The surface that the binder covers lies on a sigma-70 factor of DNA-directed RNA polymerase from Sphingobacteriaceae, a family of proteins that directs the polymerase to promoters. It is built mostly from helices, with aromatic side chains set among many acidic ones and the occasional basic one. Every statement about binding here comes from computed structure predictions; nothing has been measured.

Target sequence (possibly one domain of the protein): MYSYKDKADADLFDMLRGDDEGAFTELYNRHWKKLFVAAASRTIRLEDAEEIVQDIFTALWRRRQTLNLTSELTHYLAVSVKYRIIVTLDKYYNQERYIDSMLYKEQVDDSTQEGLAFNELTEELAKHVQQLPEKCRLVFQLSRDEGYSQKQIAETLQISEKTVEAHLGKAFKTLRAKLASFMMTLL

Starting binder, a minibinder of 66 residues: MTKEERKEKIKEKFRELIDSKKVKNVSSREEIGKFIYKAFSLAPEYGISEKEAVRELYEVLRELRS

This is the structural model for those sequences.
Amino acid sequence: MYSYKDKADADLFDMLRGDDEGAFTELYNRHWKKLFVAAASRTIRLEDAEEIVQDIFTALWRRRQTLNLTSELTHYLAVSVKYRIIVTLDKYYNQERYIDSMLYKEQVDDSTQEGLAFNELTEELAKHVQQLPEKCRLVFQLSRDEGYSQKQIAETLQISEKTVEAHLGKAFKTLRAKLASFMMTLL
Amino acid sequence: MTKEERKEKIKEKFRELIDSKKVKNVSSREEIGKFIYKAFSLAPEYGISEKEAVRELYEVLRELRS
């Protein structure tokens, strides 16, 4: 009885052509973190990085019977993440321009006072998260948005757990100060 | 049925599947991959694309983390 974990990527991909659930699951588990970290380091929003990884594996699934792997699967995945980062940034930039155009026009909004303040705080937080140094931003996003333990973050980013704790501390201190200052302008 | 209504129905299905497995922490690598595969298989049944089904799965996962 073979374990999926013992199979090479090429063997798992051949099994994926036959719709093997275990083969898909193993390929996903082997590769998703490296793709996600690569995308998250190059995109503005964490949701975009997650969507890039989702799209890569969805495309791999959809094309499993027609895709011709002339090289290692890891090379295909690396090219795919680079391409999708570019597409995602272009899409995001165009969406933001559209939203900005709408914001210069009259807005109709049924939200409560609490809902409005929440939206402003959420936007302010997102702005300051994007302004964090890259390592601080990645560590914060992996911890809060993906639920990674400090040990998992350290392994993923190839840094010590002590360094992870320092980055989290710096991120929280910076973000708390920025939000506190912003809240004073709302009072 | 609108596309938004179909998306909500598949999200209800994902909540049910996750609940029935009593998975306390869905961040397990093997469980996430299995749910993604399930999203692929369910997508035609709900009249949405595989990409849309995976997106709805991840929305449910985010809800369960909050």

On the target, Asp19, Asp20 and Glu21 form one acidic cluster, and Glu50, Glu51 and Asp55 form another. Phe24, Tyr28, Trp32 and Trp61 supply the aromatic surface, and Arg62 adds a positive charge. The binder meets this surface with its second and third helices. In the starting design, Ile32, Ile36, Tyr37 and Phe40 on helix 2 cover the aromatic residues, while Glu50, Lys51, Arg55 and Arg62 on helix 3 form salt bridges. Both chains have a residue 50, 51 and 55, so the text states which chain is meant.

## Design 1: Arg29Ile

The first mutation, Arg29Ile, falls on helix 2 of the binder, where Arg29 lies against the target's Asn29. The change replaces a long, positively charged side chain with a shorter, greasy one. Where Arg29Ile is made, this binder's predicted affinity falls sharply, and the starting design remains the best design so far. The prediction no longer settles on a reliable placement, so no new contacts can be read. A likely reason is the loss of positive charge beside a strongly acidic surface.

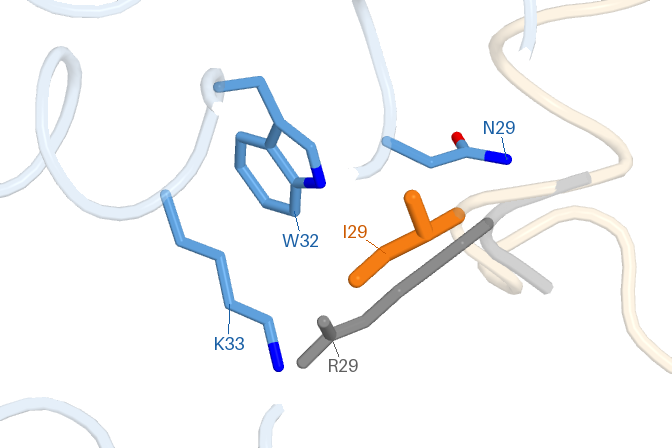
Close-up of Arg29Ile, with the variant laid onto the earlier design's pose and the target's Asn29, Trp32 and Lys33 in blue, the old side chain in gray and the new one in orange. These views use one predicted model apiece and draw its polar contacts as dashes; some don't hold up in repeat predictions, and the text doesn't count them.

## Design 2: Ile36Met

Ile36, also on helix 2, rests against the target's Phe24 and Tyr28. Ile36Met keeps the side chain nonpolar but makes it longer and unbranched. The mutation is predicted to improve affinity for the target, and it is carried forward in the new best design so far. Met36 keeps both aromatic neighbors and also reaches the target's Gln54. Elsewhere, the binder's Arg65 gains a salt bridge with the target's Glu50, while Lys51 loses its own with Asp55. The extra reach of methionine probably helps it cover more of this surface.

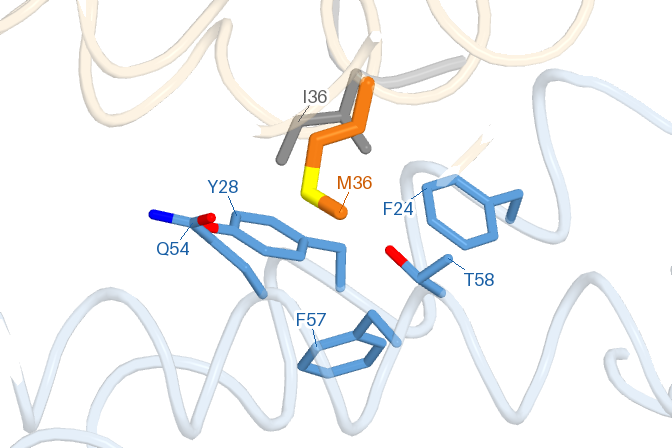
Close-up of Ile36Met, with the target's Phe24, Tyr28, Gln54, Phe57 and Thr58.

## Design 3: Lys38Arg and Ser41Lys

Two helix 2 mutations come together here. Neither Lys38 nor Ser41 holds a steady contact with the target. Lys38Arg preserves the positive charge, whereas Ser41Lys introduces one. The double variant, set against the best design so far, is predicted to be a stronger binder of the target, and both mutations are kept. Lys41 now forms a salt bridge with the target's Asp19 and lies along Trp61, while Arg38 still finds no steady partner. The new charge opposite Asp19 is the likelier source of the gain, although the two mutations are not tested apart.

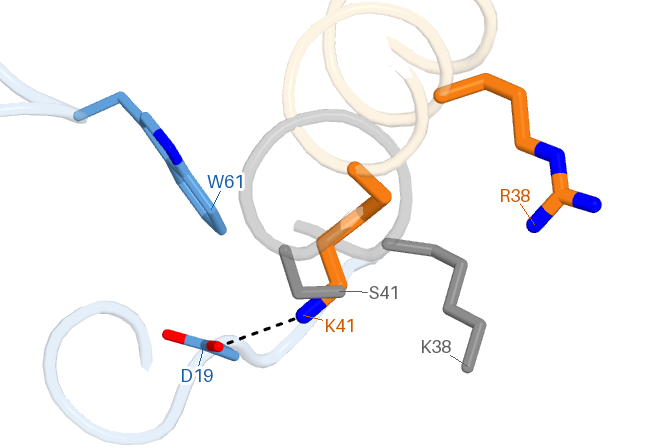
Close-up of Ser41Lys and Lys38Arg, with the target's Asp19 and Trp61.

## Design 4: Tyr37Phe, Phe40Ile and Tyr58Leu

Tyr37 hydrogen-bonds to the backbone of the target's Asp19 and lies against Asp19, Glu21, Phe24 and Trp61. Phe40 sits against Phe24, Thr58 and Trp61. On helix 3, Tyr58 hydrogen-bonds to Tyr28 and touches Gln54. When placed in the best design so far, the three mutations are predicted to shift binding unfavorably by a large margin, and they are dropped. Phe37 keeps its predecessor's neighbors and adds Asp20, but Ile40 loses Thr58, and Leu58 moves to the acidic pair Glu50 and Glu51. One plausible reason is that aliphatic side chains replace aromatic ones at positions 40 and 58; the trial cannot say which matters more.

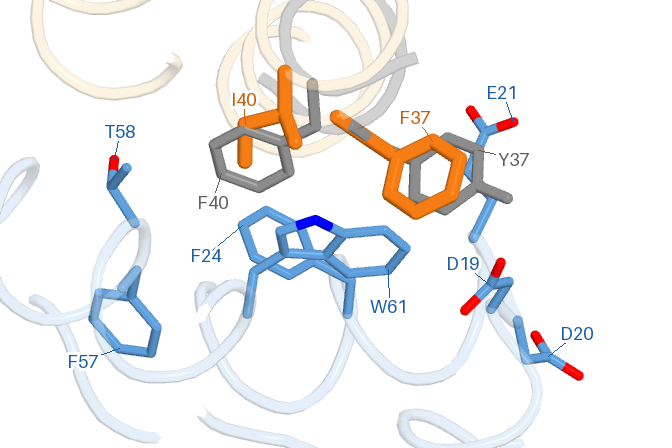
Close-up of Tyr37Phe and Phe40Ile, with the target's Asp19, Asp20, Glu21, Phe24, Phe57, Thr58 and Trp61.

## Design 5: Lys51Glu, Tyr58His and Arg65Trp

All three mutations lie on helix 3. Lys51 forms a salt bridge with the target's Asp55, Tyr58 hydrogen-bonds to Tyr28 and touches Gln54, and Arg65 pairs with Glu50. The triple variant's affinity is estimated to be close to that of the best design so far, which therefore stands. Glu51 switches partners and pairs with the target's Arg62, while His58 hydrogen-bonds to Gln54. Trp65 makes only slight contact with Glu50. The new salt bridge may offset the lost ones, since this part of the target presents both charges.

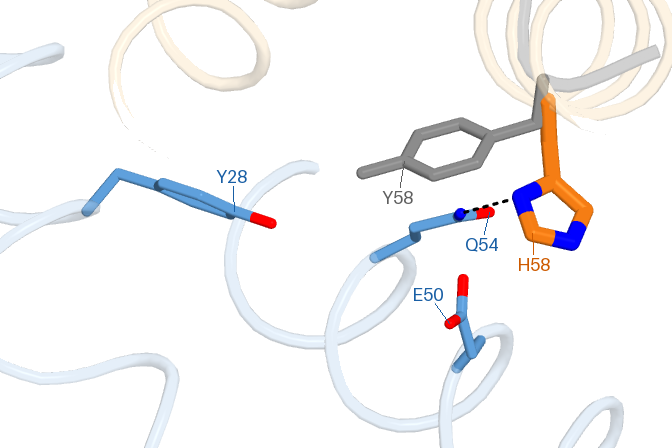
Close-up of Tyr58His, with the target's Tyr28, Glu50 and Gln54.

## Design 6: Tyr37Ser, Phe40Ile and Tyr58Leu

This set resembles Design 4, except that Tyr37 becomes a small, polar serine. The original residues have the contacts described there: Tyr37 and Phe40 against Phe24 and Trp61, and Tyr58 near Tyr28 and Gln54. The variant is, by prediction, a far weaker binder than the best design so far, and it is set aside. Ser37 hydrogen-bonds to the target's Glu21 and still touches Phe24 and Trp61, but Ile40 no longer reaches Phe24, and Leu58 makes little contact. Lys41 also exchanges its partner Asp19 for Glu21. The shared loss of aromatic surface is a reasonable explanation, though not one that singles out a position.

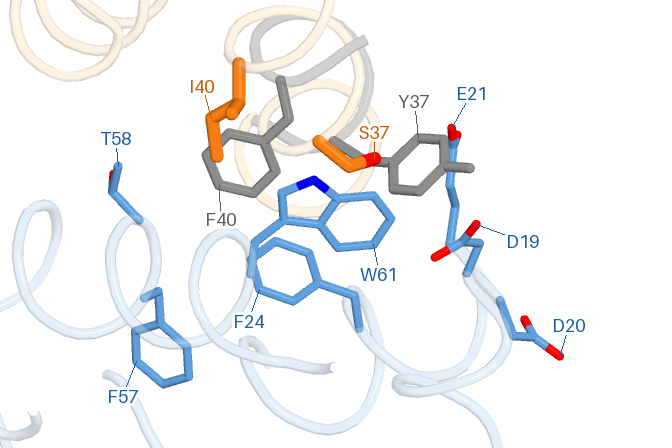
Close-up of Tyr37Ser and Phe40Ile, with the target's Asp19, Asp20, Glu21, Phe24, Phe57, Thr58 and Trp61.

## Design 7: Glu30Val and Lys51Asn

Glu30, on helix 2, only grazes the target's Thr25 and Asn29, whereas Lys51 holds its salt bridge with Asp55. Glu30Val removes a negative charge, and Lys51Asn removes a positive one. Where the pair is made, this binder's predicted affinity is roughly preserved, and the best design so far does not change. Val30 stays at the edge of the contact, while Asn51 hydrogen-bonds to the target's Arg62. That polar contact perhaps compensates for the lost salt bridge.

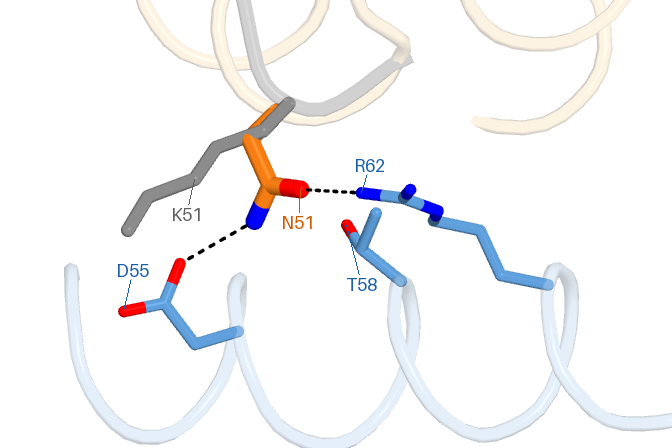
Close-up of Lys51Asn, with the target's Asp55, Thr58 and Arg62.

## Design 8: Lys21Leu, Glu30Arg and Tyr37Phe

Lys21, on helix 1, has no steady contact with the target, and Glu30 again only grazes Thr25 and Asn29. Tyr37 hydrogen-bonds to the backbone of Asp19 and lies against Asp19, Glu21, Phe24 and Trp61. Together, the mutations are predicted to improve affinity for the target, and all three enter the new best design so far. Phe37 gives up the hydrogen bond but keeps the aromatic contacts and adds Asp20. Leu21 and Arg30 gain no firm contact. The contacts do not fully explain the improvement; turning a negative charge positive at position 30, near an acidic surface, may contribute.

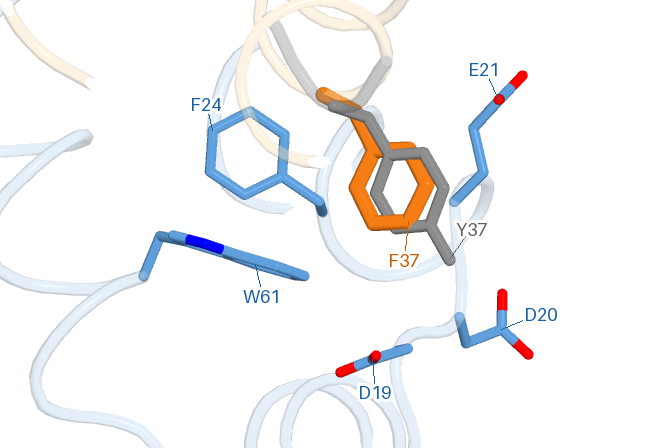
Close-up of Tyr37Phe, with the target's Asp19, Asp20, Glu21, Phe24 and Trp61.

## Design 9: Lys34Leu, Phe37Arg and Arg38Lys

These mutations cluster on helix 2. Lys34 lightly touches the target's Glu21 and Thr25, Phe37 lies against Asp19, Asp20, Glu21, Phe24 and Trp61, and Arg38 now pairs with Glu21. The variant, set against the best design so far, is predicted to be a much weaker binder, and none of its mutations is kept. No dependable placement emerges, so the new contacts are unknown. Losing the aromatic ring at position 37 is a likely factor, even though arginine's charge might seem suited to the acidic neighbors.

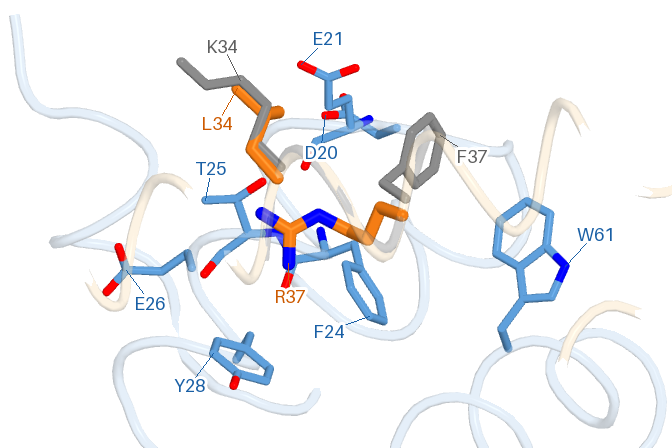
Close-up of Phe37Arg and Lys34Leu, with the variant laid onto the earlier design's pose and the target's Asp20, Glu21, Phe24, Thr25, Glu26, Tyr28 and Trp61.

## Design 10: Arg29Met

Position 29 is changed again, this time alone in the current best. There, Arg29 hydrogen-bonds to the target's Tyr28, lies against Trp32 and forms a salt bridge with Glu50. When placed in the best design so far, Arg29Met is predicted to shift binding unfavorably, and strongly so; Arg29 is retained. Met29 still touches Trp32 and Glu50, adds Val53, and hydrogen-bonds to Tyr28 through its backbone. Methionine approaches arginine in length but carries no charge, which points to the lost salt bridge as the probable cause.

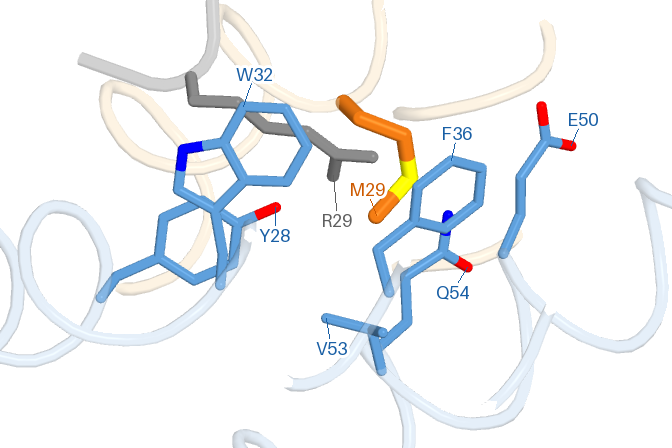
Close-up of Arg29Met, with the old binder laid onto the new pose and the target's Tyr28, Trp32, Phe36, Glu50, Val53 and Gln54.

## Design 11: Ile10Val, Lys22Gly and Ile32Thr

Ile10 on helix 1 and Lys22 in the following loop have no steady contact with the target, whereas Ile32 on helix 2 rests against Tyr28. The triple variant's affinity is estimated to be lower than that of the best design so far, which is left unchanged. Thr32 still meets Tyr28, but the binder's Glu50 loses its contact with Trp61. Threonine's more polar side chain may suit Tyr28 less well, although the other two mutations could share the blame.

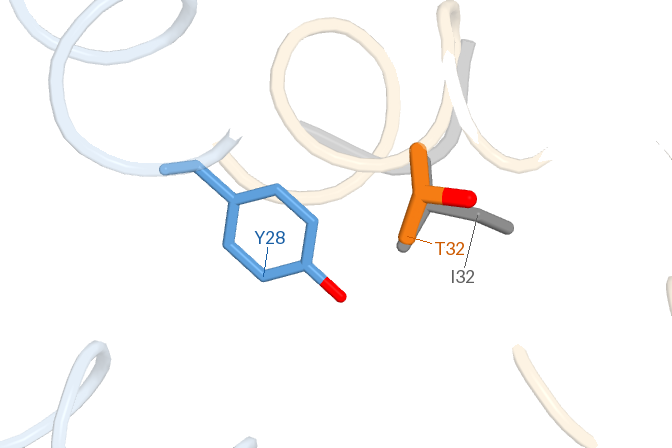
Close-up of Ile32Thr, with the target's Tyr28.

## Design 12: Ile10Val and Lys24Gly

Ile10Val returns, now with Lys24Gly in the loop between helices 1 and 2. Neither original residue has a steady contact with the target. The variant is predicted to be a weaker binder than the best design so far, and both mutations are discarded. The new residues do not touch the target either, so the contacts leave the decline unexplained.

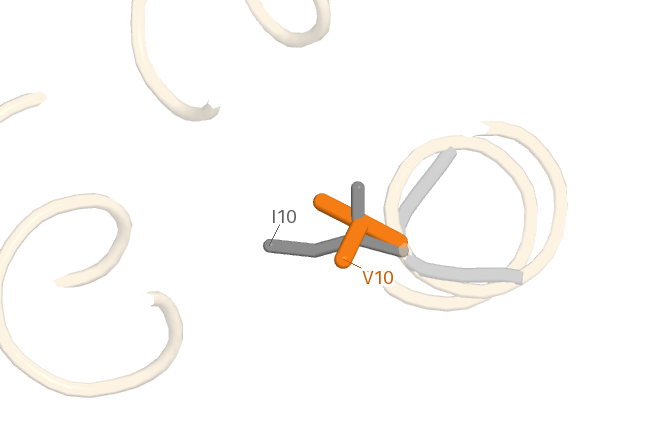
Close-up of Ile10Val, with the old binder laid onto the new pose and no target residue near enough to be drawn.

## Design 13: Asn25Pro and Pro44Gly

Asn25 lies in the loop before helix 2, and Pro44 lies on that helix; neither steadily contacts the target. Where both mutations are made, this binder's predicted affinity slips, and the previous best is kept. Pro25 and Gly44 remain clear of the target. Elsewhere, Arg29 loses its hydrogen bond to Tyr28 and Tyr58 its contact with Glu50, while Lys51 gains a salt bridge with the target's Glu51. The effect therefore seems indirect, and its cause remains open.

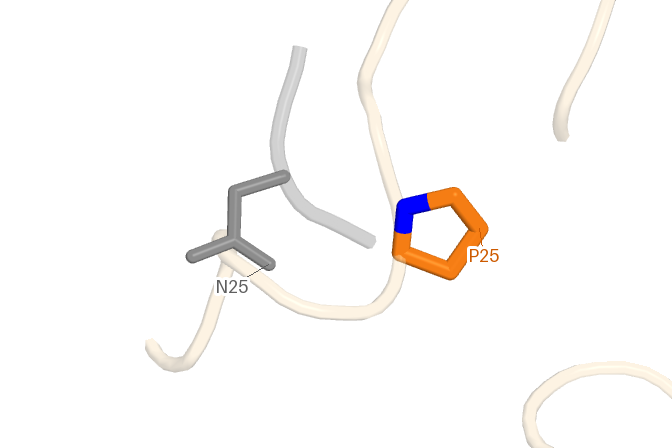
Close-up of Asn25Pro, with the old binder laid onto the new pose and no target residue near enough to be drawn.

## Design 14: Arg29Tyr, Arg38Glu and Phe40Ile

Three contact residues on helix 2 change together. Arg29 bonds with Tyr28 and Glu50 and lies against Trp32, Arg38 pairs with Glu21, and Phe40 meets Phe24, Thr58 and Trp61. The combination is predicted to weaken affinity for the target severely, and it is rejected. Again, no trustworthy placement is available. Two positive charges disappear, and Glu38 would bring a negative charge toward the acidic Glu21, so repulsion is a plausible part of the loss.

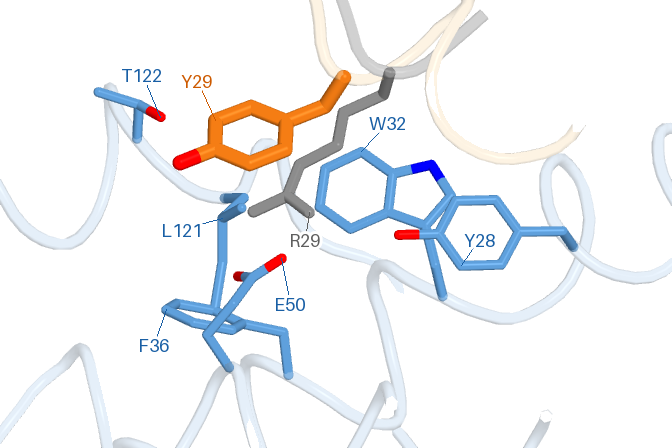
Close-up of Arg29Tyr, with the variant laid onto the earlier design's pose and the target's Tyr28, Trp32, Phe36, Glu50, Leu121 and Thr122.

## Design 15: Glu50Tyr, Lys51Gln and Tyr58Trp

On helix 3, the binder's Glu50 lies against the target's Trp61 and Arg62 and forms a salt bridge with Arg62. Lys51 pairs with Asp55, and Tyr58 hydrogen-bonds to the target's Glu50 while touching Gln54. The variant, set against the best design so far, is predicted to be a roughly equivalent binder, so it does not replace it. Tyr50 keeps the contacts but not the salt bridge, Gln51 makes only slight contact, and Trp58 preserves the interactions of Tyr58. The binder's Arg55 gains a salt bridge with Asp55, which may make up for part of the lost charge pairing.

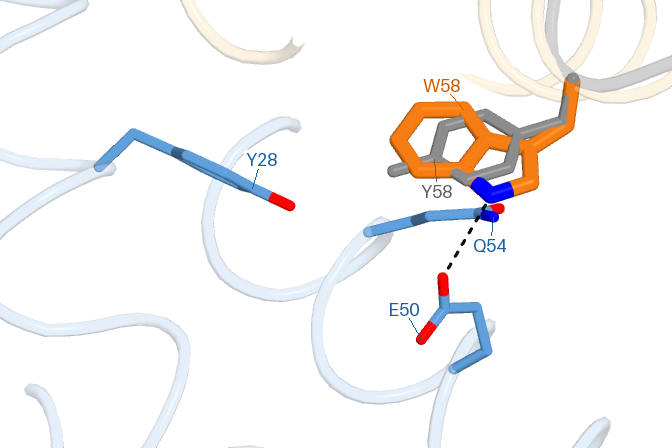
Close-up of Tyr58Trp, with the old binder laid onto the new pose and the target's Tyr28, Glu50 and Gln54.

## The overall best design

The best design overall is the one reached in Design 8. It carries Lys21Leu, Glu30Arg, Ile36Met, Tyr37Phe, Lys38Arg and Ser41Lys, and it is predicted to bind far better than the starting design.

Final binder sequence: MTKEERKEKIKEKFRELIDSLKVKNVSSRREIGKFMFRAFKLAPEYGISEKEAVRELYEVLRELRS

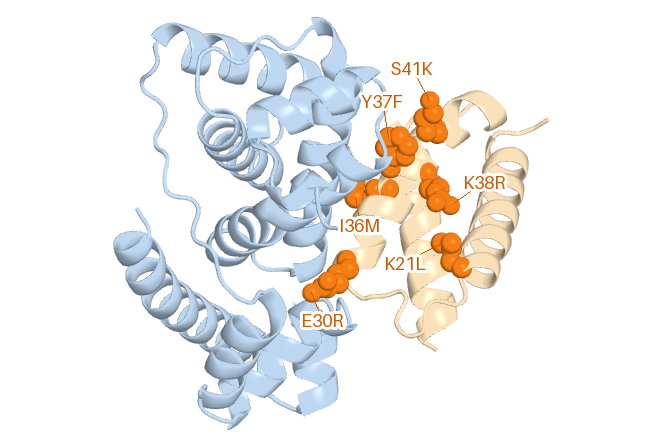
The whole final complex, with the target in pale blue, the binder in pale orange and the side chains that differ from the start as orange spheres.

## What this target wants from a binder

The predictions favor a second helix that combines aromatic or greasy side chains with positive charge. Position 29 gives the clearest lesson: arginine is favored, and isoleucine and methionine each cause a large predicted loss on their own. At position 36, methionine improves on isoleucine, also in isolation.

The other lessons come from combined mutations and are less certain. Position 37 appears to need an aromatic residue against Phe24 and Trp61; phenylalanine serves well, while serine and arginine occur only in much weaker variants. Phenylalanine also looks preferable at position 40, since every set containing isoleucine there fares far worse. Lysine at 41 and arginine at 38 suit the acidic Asp19 and Glu21, and a negative charge at 38 is best avoided. Isoleucine is the safer choice at 32.

Helix 3 appears more forgiving. Position 51 accepts glutamate, asparagine or glutamine, and position 58 accepts histidine or tryptophan, with little predicted change in the sets tested; leucine at 58 appears only in poor ones. Finally, residues away from the target still deserve care: Ile10Val, the glycine mutations in the first loop and the Asn25Pro and Pro44Gly pair all belong to weaker predicted designs, for reasons the contacts do not reveal.